The site on this target, an HTH domain protein, posed a problem of mixed chemistry: leucine, proline and tyrosine side chains lay among charged groups that are costly to strip of water. All structures and outcomes here were computed, and none came from an assay.

Target sequence: MSTRQLPTGVESPRGKLVYLYLSTNESATLDELHGELDVPRITLYSVLKTLRSRGVVEQDGDSYVATRPL

Starting minibinder, 77 residues: SEEEEEEFEAISAEELEEFAKANPKLGKIAKIVVKSAVKKGKVKEVKEAFKKARKKMRKKGPKKALSDLALMLLSLL

Structure prediction before any mutation:
Amino acid sequence: MSTRQLPTGVESPRGKLVYLYLSTNESATLDELHGELDVPRITLYSVLKTLRSRGVVEQDGDSYVATRPL
Amino acid sequence: SEEEEEEFEAISAEELEEFAKANPKLGKIAKIVVKSAVKKGKVKEVKEAFKKARKKMRKKGPKKALSDLALMLLSLL
Repeated sequence: MSTRQLPTGVESPRGKLVYLYLSTNESATLDELHGELDVPRITLYSVLKTLRSRGVVEQDGDSYVATRPL
Repeated sequence: SEEEEEEFEAISAEELEEFAKANPKLGKIAKIVVKSAVKKGKVKEVKEAFKKARKKMRKKGPKKALSDLALMLLSLL
């Protein structure tokens, strides 16, 4: 997976980080993202909302997953 | 300059392995981002990020240092 596959419109470094983590690790819950990436939960809510609105992340129950790689 | 970039990539990959022991998944991401940042000509900025991460390692430990390194590198893209 290369960084050239980062979605357009995700400009924040933390947003890019969350997306790349989900793309390389299949899935994660909010608690796992918080613990693994050291990103505050309130920031994760905002980042994940943006990623979902862009169609690059889906929520499956308590887990978040990247959509199909390009 | 290309020779210097290739040599820097090799050295930074070795150093990144030590950080990645704390979180292999995050370490894998950081390796990808370093390669991309160097290809964009950001070698000086990558060097500074590693310098700051080594300082963070001594103060806060490897987990926070690696997460901080990853964020600094991503800000270059």

Binder helix 2 set K25 against target Y21 and N25, I29 against target L20 and Y21, and I32 against target M1. On helix 4, L71 and L74 covered target P13 and L17, while K64 formed a salt bridge with target D38. Each design was made from the template, the best sequence so far.

The way I read the prediction, I29S/I32A/L71H was a large loss for binding. No reliable pose emerged. All three mutations reduced hydrophobic character at the interface, a plausible cause, though their effects could not be separated.

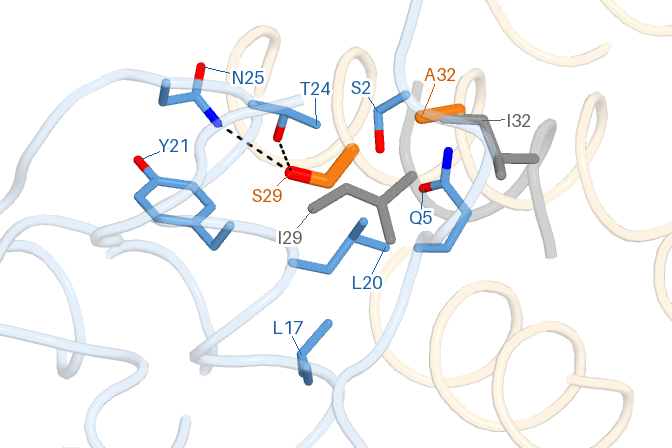
I29S and I32A near target L20 and Y21, with old side chains gray, new ones orange and target residues blue. Only one of the repeated predictions is pictured each time, with dashes for its possible hydrogen bonds; only those that persist from model to model count as bonds in the text.

K25R/L26M/L71V likely left complex formation about unaffected, and the template stayed. R25 added a hydrogen bond to target N25 and M26 settled against target L17 and L37, but the shorter V71 only grazed target P13, R14 and L17. Gains and losses may have cancelled.

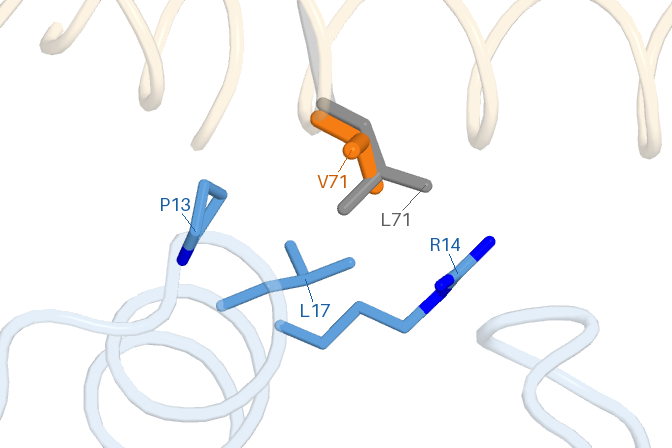
L71V beside target P13, R14 and L17.

With K25M/A70F/L74F engineered in, the target was predicted to find the binder a much looser partner. Its placement became uncertain. Binder A70 and L74 had both faced target L17, where two rings may have been too bulky.

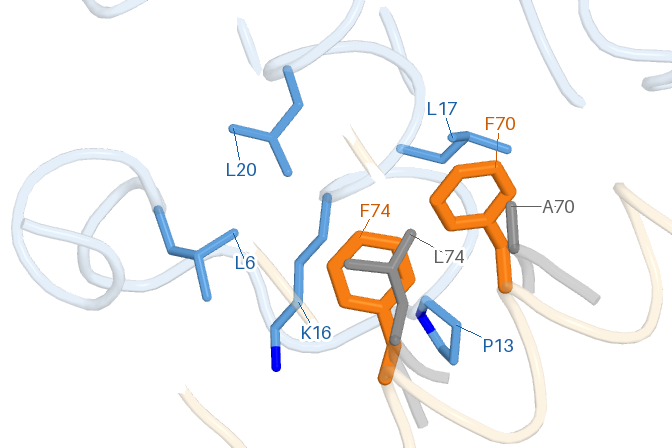
L74F and A70F near target P13, K16 and L17.

In the I29V/S67Y/L74N design, the modelled bond with the target was weaker than in the template. No dependable pose was found. Trimming binder I29 and making L74 polar plausibly cost packing around target L20 and L17.

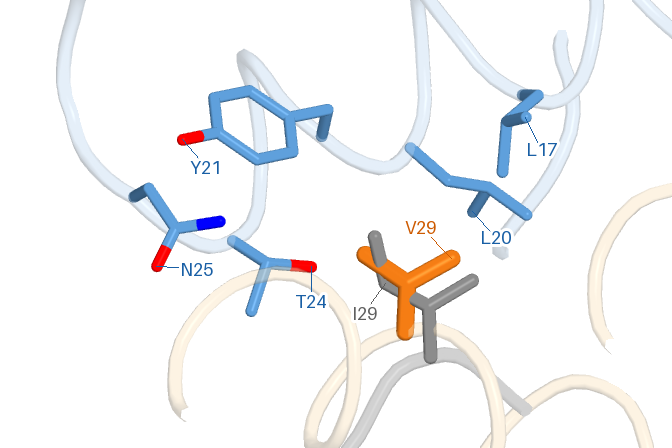
I29V beside target L17, L20 and Y21.

When K25R/S36N/L74E was applied, contact with the target was expected to weaken greatly. The complex had no settled geometry. K25R had been tolerated earlier, so suspicion fell more on burying a carboxylate against target P13 and L17.

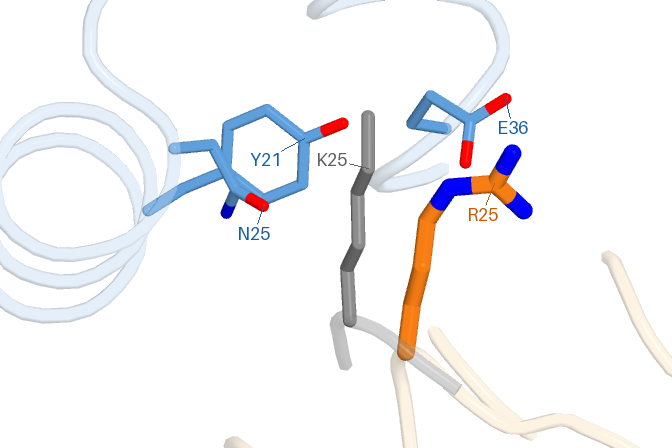
K25R laid onto the earlier design's pose, near target Y21, N25 and E36.

K25Q/L71M/L77F lowered predicted affinity relative to the template. Binder Q25 and M71 kept their predecessors' partners, whereas F77 left target T3 and only brushed target K16. That loss may have mattered, although binder I32 gained target Q5.

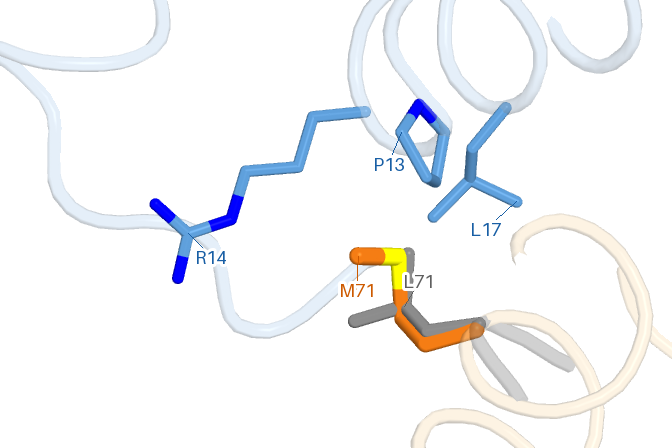
L71M against target P13, R14 and L17.

As I saw it, I32F/L71P/L74M was a heavy loss for computed binding. The binder could not be placed with confidence. Proline removed the leucine covering target P13, R14 and L17, and may also have distorted helix 4.

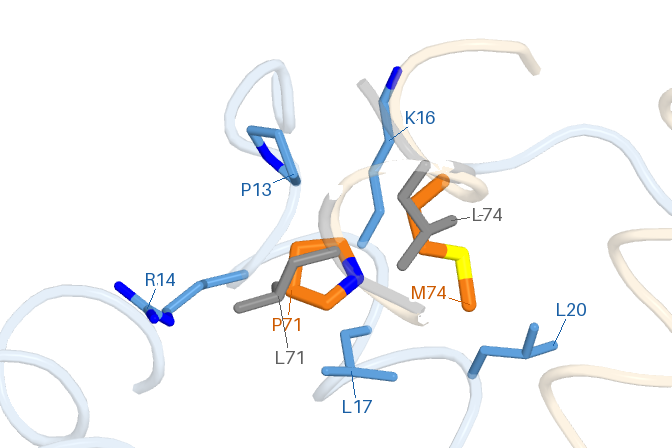
L74M and L71P near target P13, R14, K16 and L17.

K28R/S36M/S67L was predicted to favor complex formation strongly, and became the template. Neither serine had offered much contact; now M36 on helix 2 lay against target L6, and L67 on helix 4 against target L37 and D38. R28 merely skimmed target N25. The added nonpolar burial apparently outweighed the loss of hydrogen bonding between binder N23 and target E36.

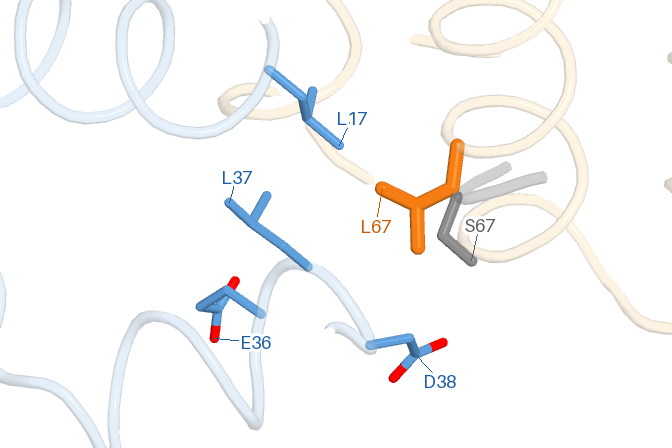
S67L beside target E36, L37 and D38.

Building in R28K/M36S/A37L gave the target a far looser predicted partner. Neither S36 nor L37 of the binder held a steady contact, and binder K63 let go of target G35 and E36. This suggested a role for M36 on target L6, without isolating it.

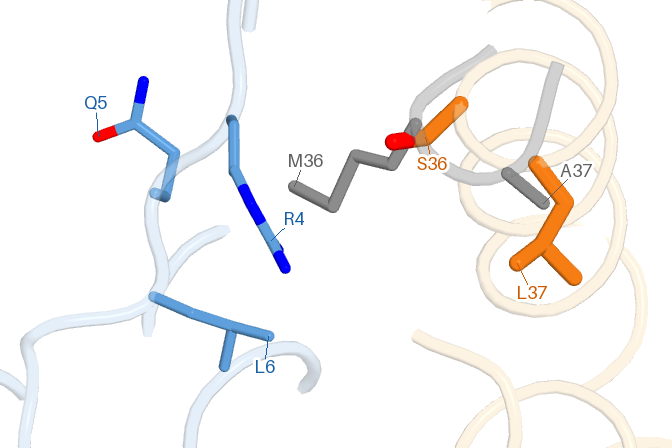
M36S and A37L near target R4, Q5 and L6.

In the L67F/L74M/L77I design, computed binding was weaker than in the template. M74 additionally reached target L20 and I77 retained target L6, but F67 shifted from target L37 and D38 to V39. Binder K63 also lost target G35 and E36, so the ring may have unsettled this end of helix 4.

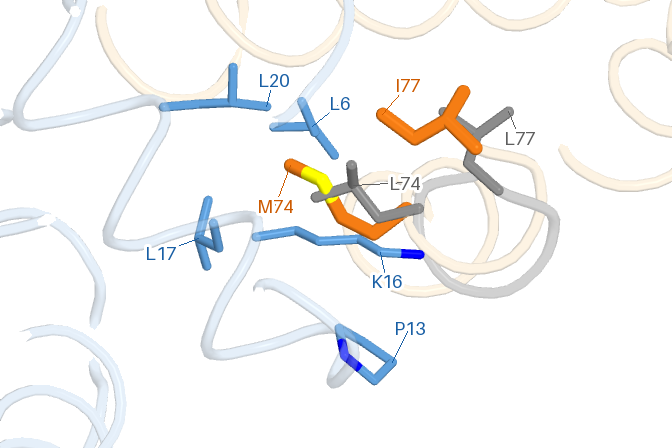
L74M and L77I near target L6, K16 and L20.

Applying I32V/L67N/L74Y was expected to weaken the association sharply. No trustworthy pose remained. An amide at binder 67 probably suited target L37 poorly, and tyrosine at 74 may have crowded target P13 and L17.

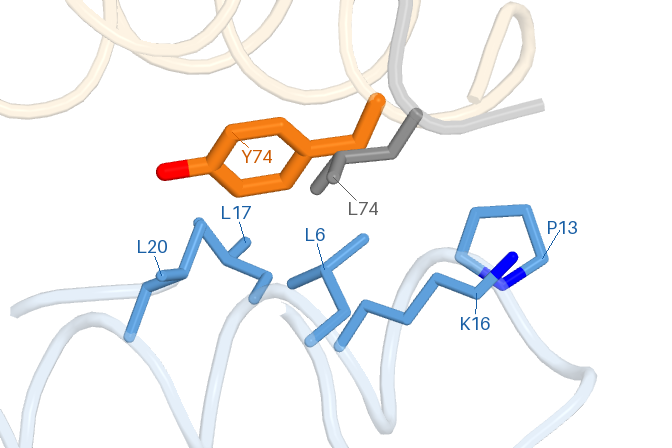
L74Y laid onto the earlier design's pose, near target P13, K16 and L17.

With V33A/K47R/L67R, modelled affinity was lowered relative to the template. R67 traded packing on target L37 and D38 for a salt bridge and a hydrogen bond to the latter. A33 lost a faint touch on target L20, and R47 stayed off the interface. The new charge pair may not have repaid the lost burial.

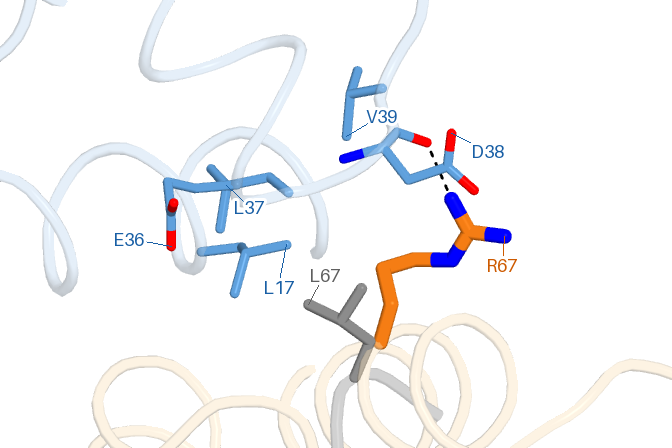
L67R beside target L37, D38 and V39.

To my eye, I29Y/M36N/L71Q was a major predicted loss for binding. The pose was left unresolved. Amides replaced the nonpolar groups facing target L6 and L17, while tyrosine may have been too large beside target L20 and Y21.

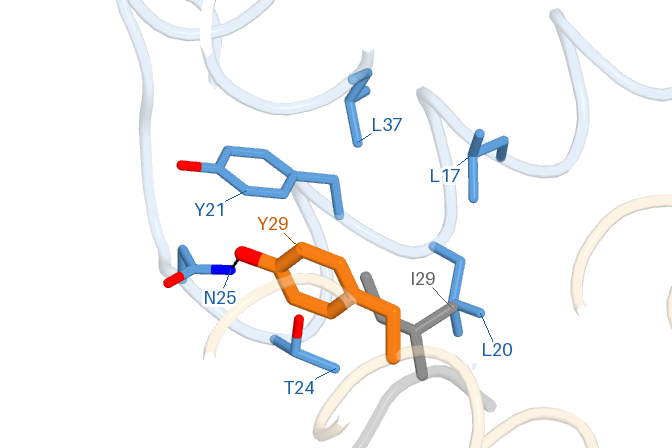
I29Y near target L17, L20 and Y21.

I32S/L67Y/L74R likely disfavored complex formation by a wide margin. The prediction offered no firm arrangement. Each mutation put a more polar group in place of an aliphatic one, and a charge facing target P13 and L17 was plausibly costly.

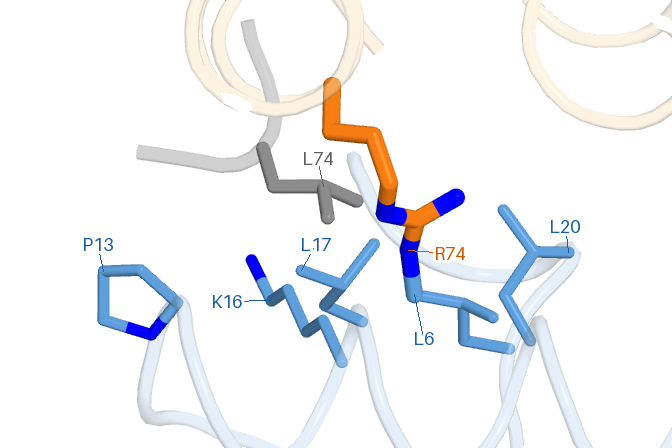
L74R beside target P13, K16 and L17.

Given V33M/M36Y/A70F, the target was expected to find this binder a much looser partner. M33 met target L20, Y36 exchanged target L6 for a hydrogen bond to the backbone of target R4, and F70 reached target L17. However, binder L71 lost target R14 and L17, perhaps displaced by the neighboring ring.

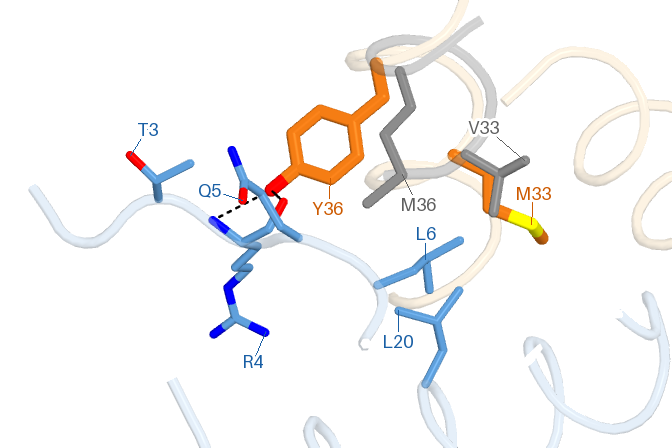
M36Y and V33M near target R4, L6 and L20.

In the I29P/K40E/K55R design, the predicted bond with the target was stronger, and it became the template. P29 kept target L20 and Y21 and added L17, E40 rested on target T3, and R55 made no lasting contact. Binder K25 gained a salt bridge with target E32. Proline usually strains a helix, but here it may have reshaped helix 2 usefully; no mutation was tested alone.

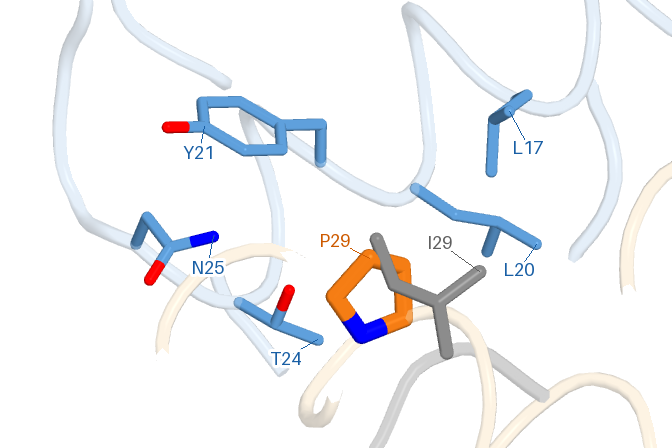
I29P against target L17, L20 and Y21.

When K25L/M36Y/L67Y was applied, computed binding weakened greatly. Both tyrosines found hydrogen bonds, but binder L25 could not keep the salt bridge with target E32, and P29 lost target L17. Those losses may have contributed, though the contacts did not explain so large a drop.

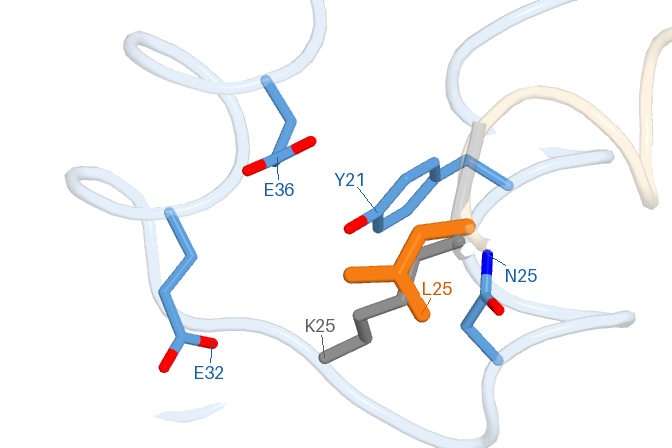
K25L near target Y21, N25 and E32.

The best design overall carried K28R/S36M/S67L and I29P/K40E/K55R, and was predicted to bind far better than the start: SEEEEEEFEAISAEELEEFAKANPKLGRPAKIVVKMAVKEGKVKEVKEAFKKARRKMRKKGPKKALLDLALMLLSLL

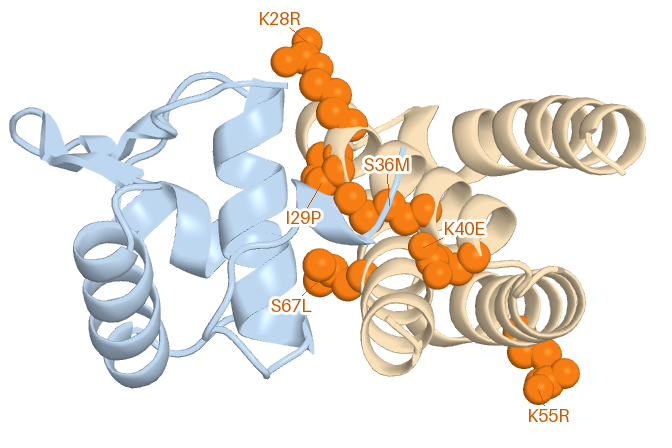
The final complex, with the target pale blue, the binder pale orange and side chains that differ from the start as orange spheres.

The predictions favored a binder with a largely aliphatic face across two helices. On helix 4, that meant L71 and L74 over target P13 and L17, and L67 against target L37. On helix 2, it meant a compact nonpolar residue at 29, proline in the best design, against target L17, L20 and Y21, and a flexible M36 reaching target L6. Charged residues fitted around this core: binder K25 paired with target E32 and K64 with target D38, while R28 hydrogen-bonded to target N25 and K63 to the backbone of target G35.

The predictions disfavored designs that introduced polar or charged side chains at binder 29, 36, 67, 71 or 74, or aromatic rings at 29, 36, 67, 70 or 74, even when new contacts appeared. Because mutations always came in groups, each of these single-position preferences remained an inference.